Side-chain replacements in a minibinder against a DUF4265 protein

The target is a DUF4265 domain-containing protein from Bacillales: MCFSKRYVWIEAEIWPEGLSDCKDDNTDVIVVFPDRSKWIATVFTYQNIETVRQKNIQTGECMNGAYFALSNMVLVDIISRERIEQLIDHLIKHDNFQSVFNRYPDVDAEDDENYPGGFFITEESLSSLETLAQ

The starting binder has 92 residues: MREEVLRRIRRSEDSELLAGFWRYILIYLKANAGSKDSEKAEAIAAEIMLPVVEASDRGESNDAIRNFIRKRTAEALEERFGRKVFYASRSR

Predicted complex (target, then binder):
Amino acid sequence: MCFSKRYVWIEAEIWPEGLSDCKDDNTDVIVVFPDRSKWIATVFTYQNIETVRQKNIQTGECMNGAYFALSNMVLVDIISRERIEQLIDHLIKHDNFQSVFNRYPDVDAEDDENYPGGFFITEESLSSLETLAQ
Amino acid sequence: MREEVLRRIRRSEDSELLAGFWRYILIYLKANAGSKDSEKAEAIAAEIMLPVVEASDRGESNDAIRNFIRKRTAEALEERFGRKVFYASRSR
């Protein structure tokens, strides 16, 4: 069954070019369904787990790299929109979406009634920057 | 404050990069704060963006600026919007 009205927001897509490495990165992912429910997970590449561990060893974070934990974490081989949408569809098909993605806490459904997802159109923000650049 | 931030971005030699950081901060806060706090998110985004401009002027690496942005946005979500987040462990 197709979930053709779900919206997938990927944090990694909004960084300036050159700041993401699709094989070595992590990103928040927000999914918004037609009922306006919002769900979040953090997607890591397998390679990025090691990169973060080495950084934590150097900074002392997470007991000097002795552990790594994040709620709503899922691992993939590559961070791309195609792979993330495939992941989401796979989880939905196998009834595992809700065990991986957490319901976004404190969602104000009344404020989102006329603005589903409410947070994804940055074209107005980009247009404002372009206007100022003139 | 927002007008001042946009003016400084426009005048910078790295204006496209700084506009990208500004866009990230704004989108991220709006996506995580909720629709009725949009004006507050814009004000706080401006507060975060000022030290980003300064870091860029000092020649700090883009990775360092990205880590700073993630840290400050996570702190703002928790302290200013009441959203509990746990981001410190995933910075690279």

The target site combines nonpolar side chains, including W9, W15, L19, I30 and I40, with a polar patch around E11, N26 and D28. The binder meets it mainly through helices 2 and 4 and a C-terminal loop. Every structure here, and every gain, loss or tie in affinity, is computed rather than measured. Each variant is built on and compared with the current lead, initially the starting binder.

The first variant combines R70H in helix 4 with R90L in the terminal loop. Both arginines form salt bridges with target E11, and R90 also pairs with target D28. Predicted affinity falls. In a shifted pose, H70 hydrogen-bonds to target E11 and L90 touches target F44 and F68, probably poor compensation for the lost charge pairs.

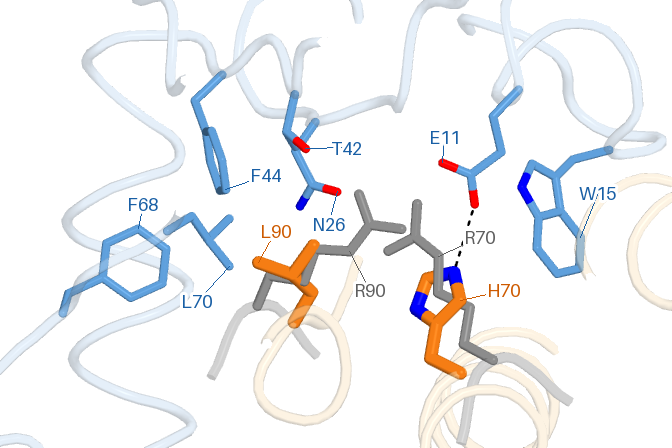
R70H and R90L near target E11, N26 and F44, with old side chains gray, new ones orange and target residues blue. These views use one predicted model apiece and draw its polar contacts as dashes; the text follows the consensus of the predictions, so the two can differ.

L17F enlarges a helix 2 leucine that rests against target P16. Predicted affinity drops. The ring still meets that proline, but binder F21 no longer does, which suggests crowding.

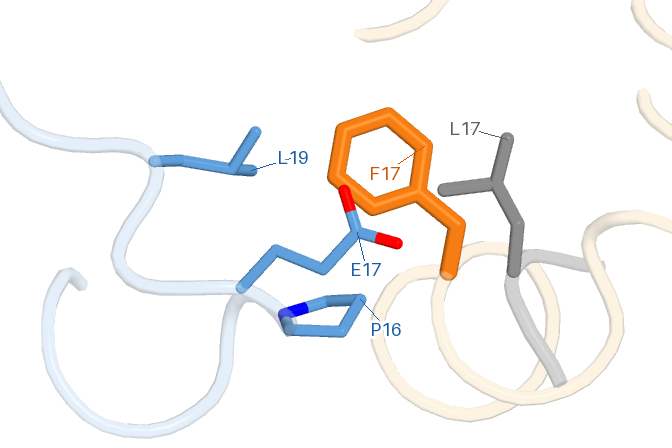
L17F beside target P16, E17 and L19.

Y28F and S89A come together. Binder Y28, in helix 2, touches target W9 and E11 and hydrogen-bonds to target D28, while loop residue S89 only grazes the target. Predicted affinity is essentially unchanged, and the lead stays. F28 retains target W9, and new loop contacts in a shifted pose may offset the missing hydrogen bond.

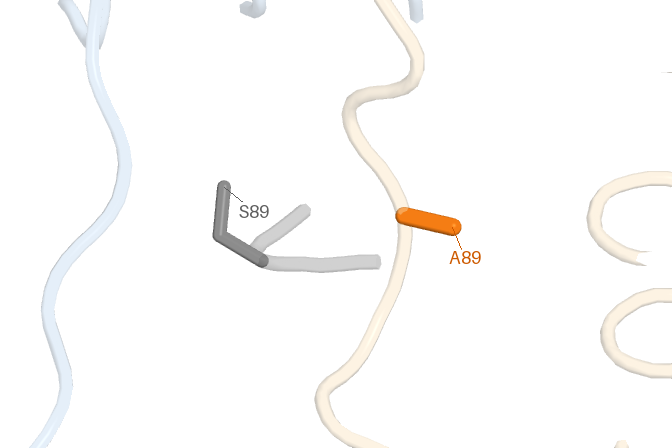
S89A, with the old binder overlaid on the new pose.

S35Q lengthens a loop serine that hydrogen-bonds to the backbone of target D111. The result is a fall in predicted affinity. Glutamine finds no lasting partner, perhaps because it overshoots a backbone that serine just reaches.

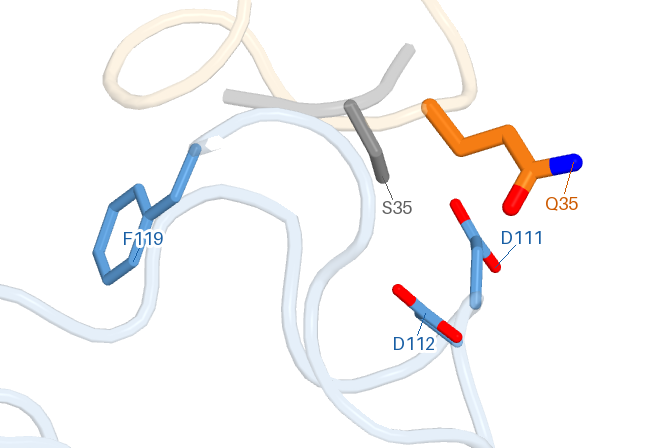
S35Q near target D111, D112 and F119.

The next variant carries F21W, Y28K and R66L. Binder F21 in helix 2 and R66 in helix 4 both contact target W15 and L19, R66 pairs with target D25, and Y28 lies against target W9. Predicted affinity falls sharply. The binder cannot be placed with confidence, so contacts offer no explanation.

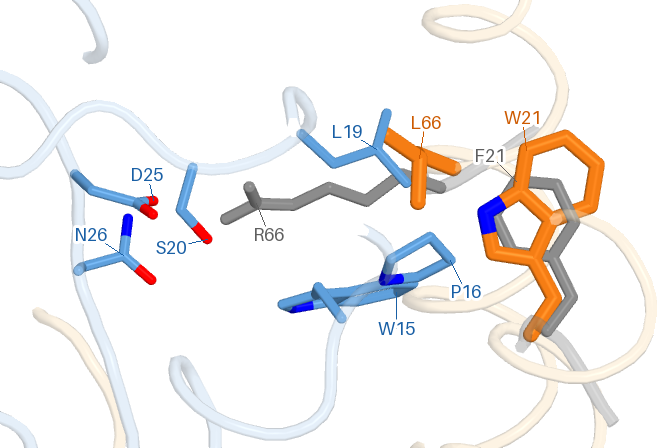
F21W and R66L near target W15, L19 and D25, with the variant overlaid on the earlier pose.

In helix 1, R10W replaces an arginine that touches target L132 and A133 and hydrogen-bonds to the former's backbone. Predicted affinity declines. Tryptophan keeps only the alanine contact, suggesting that the flexible arginine suits this end of the target better.

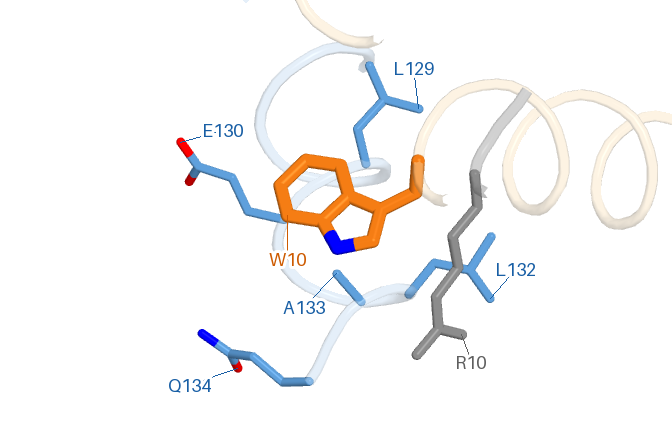
R10W beside target L132 and A133.

R23V and I69K alter a helix 2 contact with target L126 and a helix 4 contact with target W15, respectively. Predicted affinity falls. The binder docks differently, with V23 against target I30 and F120, and K69 paired with target E11 and D28. The acidic patch may be drawing the new lysine toward it.

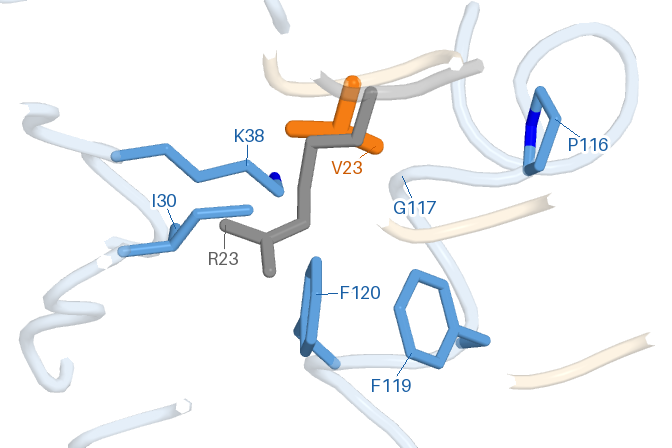
R23V near target I30 and F120, with the old binder overlaid on the new pose.

N32M replaces a helix 2 asparagine that lies against target Y104 and hydrogen-bonds to it. Predicted affinity rises sharply, and this variant becomes the current lead. Methionine reaches I30 and I40 on the target's strands. Covering these nonpolar side chains is probably worth more than the hydrogen bond given up.

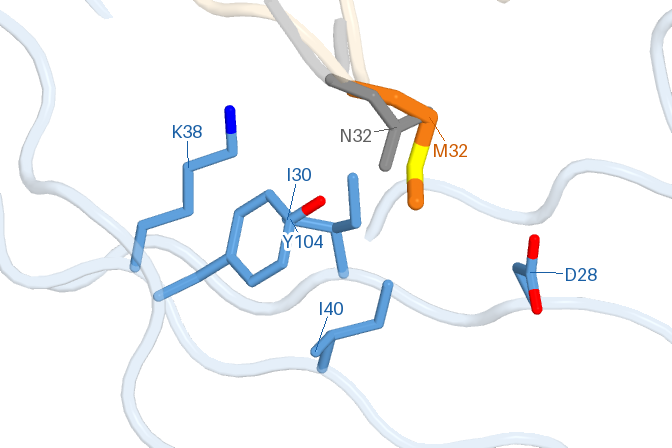
N32M among target I30, I40 and Y104.

R70A truncates the arginine that pairs with target E11, leans on target W15 and hydrogen-bonds to target N26. This lowers predicted affinity. Alanine keeps none of those contacts and the pose shifts, suggesting that arginine's length and charge help anchor helix 4.

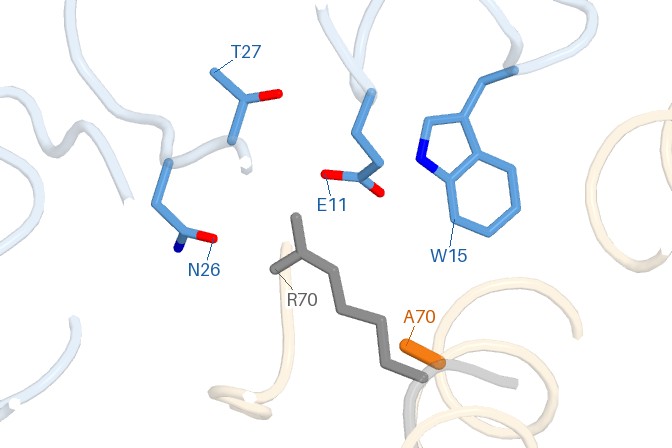
R70A near target E11, W15 and N26.

R2V and S38D lie at the margins: R2 in helix 1 only brushes target S128, and S38 in helix 3 has no stable target partner. Predicted affinity rises, and both replacements are carried forward. Neither new residue holds a contact with the target, so the interface does not explain the gain.

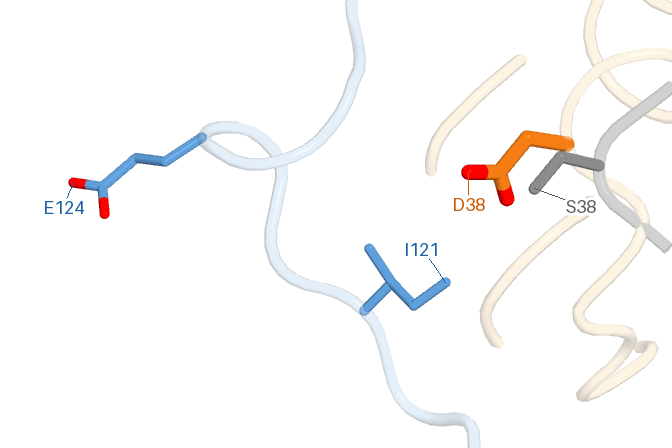
S38D with target I121 and E124.

Y28W, D38A and I69Q follow. Binder Y28 contacts target W9, E11 and D28, binder D38 has no steady partner, and I69 touches target W15. Predicted affinity falls steeply. The pose shifts, placing W28 against target I30, I40 and Y104, while Q69 merely skims target E11. The larger ring may not fit the tyrosine's site, though its effect is not isolated.

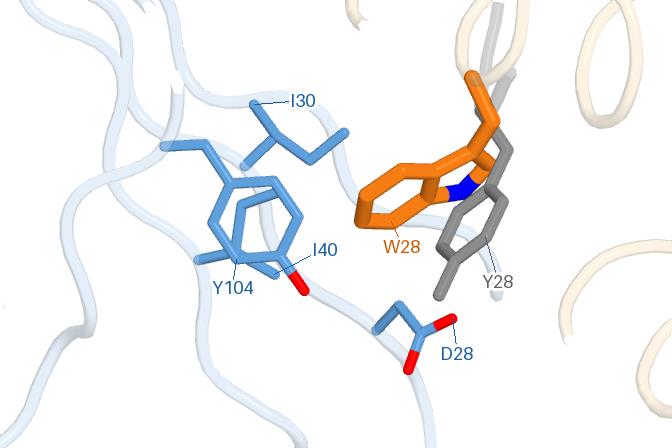
Y28W near target I30, I40 and Y104, with the old binder overlaid on the new pose.

Another variant joins A31M in helix 2 with R90K and S91Q. Binder A31 touches target W9 and F120, R90 pairs with target E11 and D28, and S91 hydrogen-bonds to target K55. Predicted affinity rises, making this the current lead. M31 covers target W9 and I30, K90 keeps the salt bridge to target D28, and Q91 makes only glancing contact, while the backbone of binder A88 now bonds to target K55. Added nonpolar burial is a plausible reason, but the three replacements cannot be separated.

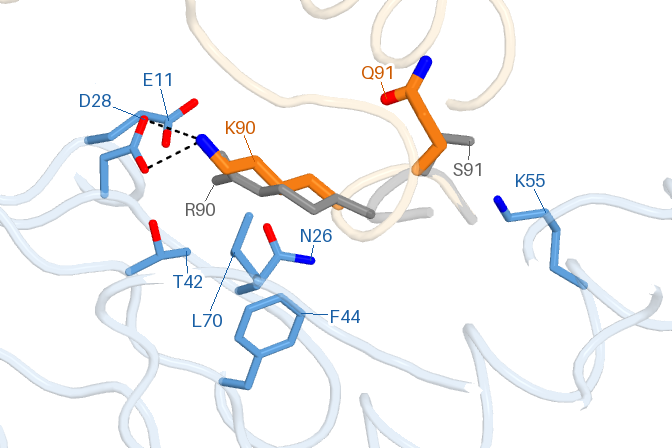
R90K and S91Q near target E11, D28 and K55.

F21I and R92A remove a ring that lies on target W15 and P16 and a terminal arginine bonded to the backbone of target L19. A large fall in predicted affinity follows. I21 touches target P16 and L19 but misses the tryptophan, and A92 disengages. Either loss could be responsible.

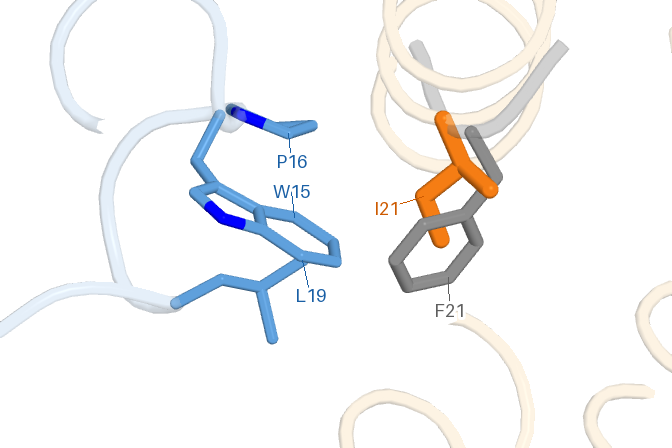
F21I beside target W15, P16 and L19.

F21V, Y24L and I69Y all change residues that touch target W15, and Y24 in helix 2 also hydrogen-bonds to target E11. Predicted affinity drops sharply. All three new residues still reach the tryptophan, and Y69 now bonds to the glutamate, but the pose shifts and binder M32 leaves target I40. Rearranging this cluster seems to disturb packing farther along the helix.

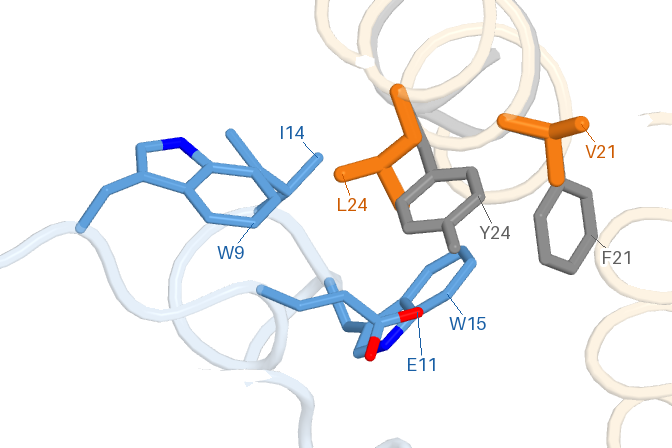
Y24L and F21V near target W9, E11 and W15, with the old binder overlaid on the new pose.

M32G removes the side chain that now rests on target I40 and Y104. Predicted affinity falls far below that of the current lead. Glycine scarcely reaches the tyrosine, and nearby backbone hydrogen bonds to target V107 and D108 disappear. Lost nonpolar packing is the likely cause, and glycine may also loosen the helix.

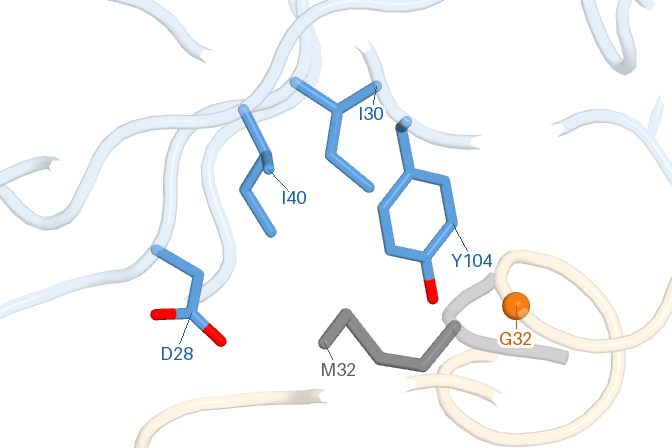
M32G near target I30, I40 and Y104.

R70K and K90R exchange two basic residues. Binder R70 pairs with target E11, K90 pairs with target D28, and both hydrogen-bond to target N26. Predicted affinity falls heavily. In a shifted pose, K70 retains only target W15 and R90 is barely engaged. Since earlier leads accommodate R90, the shorter reach of lysine at position 70 is the likelier cause.

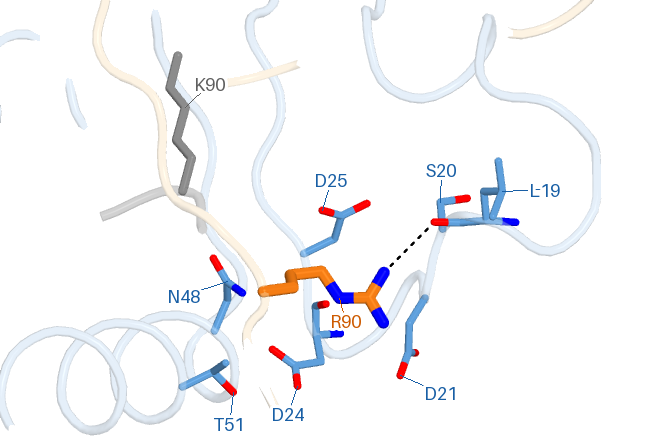
K90R near target D21, D24 and N48, with the old binder overlaid on the new pose.

Y24R, K90A and R92N replace residues that bond to target E11, D28 and the L19 backbone, respectively. The fall in predicted affinity is large. R24 forms a salt bridge with target E11, but the pose shifts, and A90 and N92 make little or no contact. The new charge pair apparently cannot make up for a loosened terminal loop.

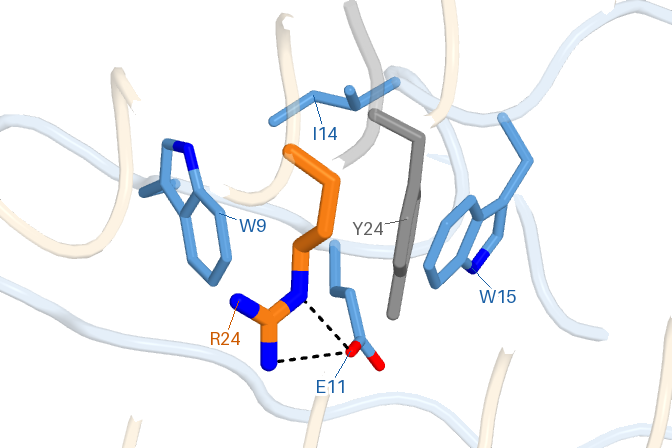
Y24R among target W9, E11, I14 and W15.

S89E changes a loop serine that, in the current lead, touches target F68 and hydrogen-bonds to the backbone of target A69. Predicted affinity falls sharply. Glutamate makes no lasting contact, and its binder neighbors A88 and K90 lose backbone hydrogen bonds to the target. A longer, negative side chain probably fits poorly against this already acidic surface.

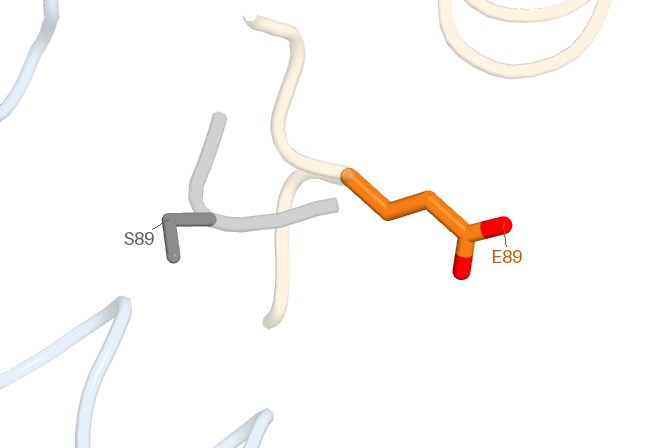
S89E, with the old binder overlaid on the new pose.

The best design overall carries R2V, A31M, N32M, S38D, R90K and S91Q. Its interface is modelled with confidence, and its predicted affinity is far above that of the start.

Its sequence is: MVEEVLRRIRRSEDSELLAGFWRYILIYLKMMAGSKDDEKAEAIAAEIMLPVVEASDRGESNDAIRNFIRKRTAEALEERFGRKVFYASKQR

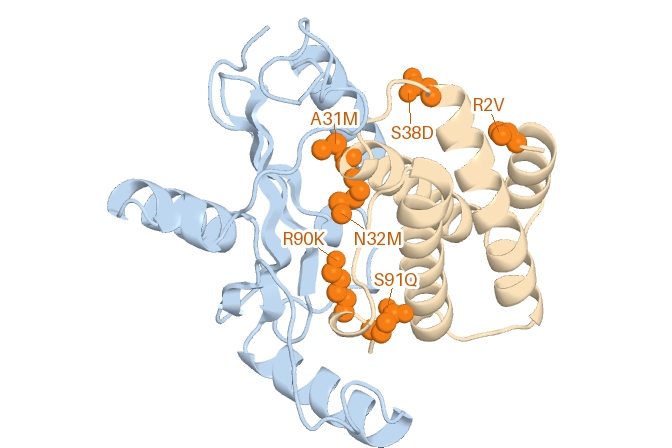
The final complex, with the target pale blue, the binder pale orange and side chains that differ from the start as orange spheres.

The predictions favor a binder that covers this target's nonpolar strand surface and meets its acidic patch with positive charge. The clearest preferences are methionine at binder position 32, near target I40, and arginine at 70, facing target E11 and N26. Single replacements also favor leucine over phenylalanine at 17, arginine over tryptophan at 10, and small side chains such as serine at 35 and 89.

With less certainty, the combined replacements favor binder F21, Y24, R66 and I69 around target W15, tyrosine or phenylalanine at 28, methionine at 31, a basic residue at 90 facing target D28, and arginine at 92. The changes to avoid are removing the side chain at 32, shortening the one at 70, placing glutamate at 89, and reshaping the cluster around target W15.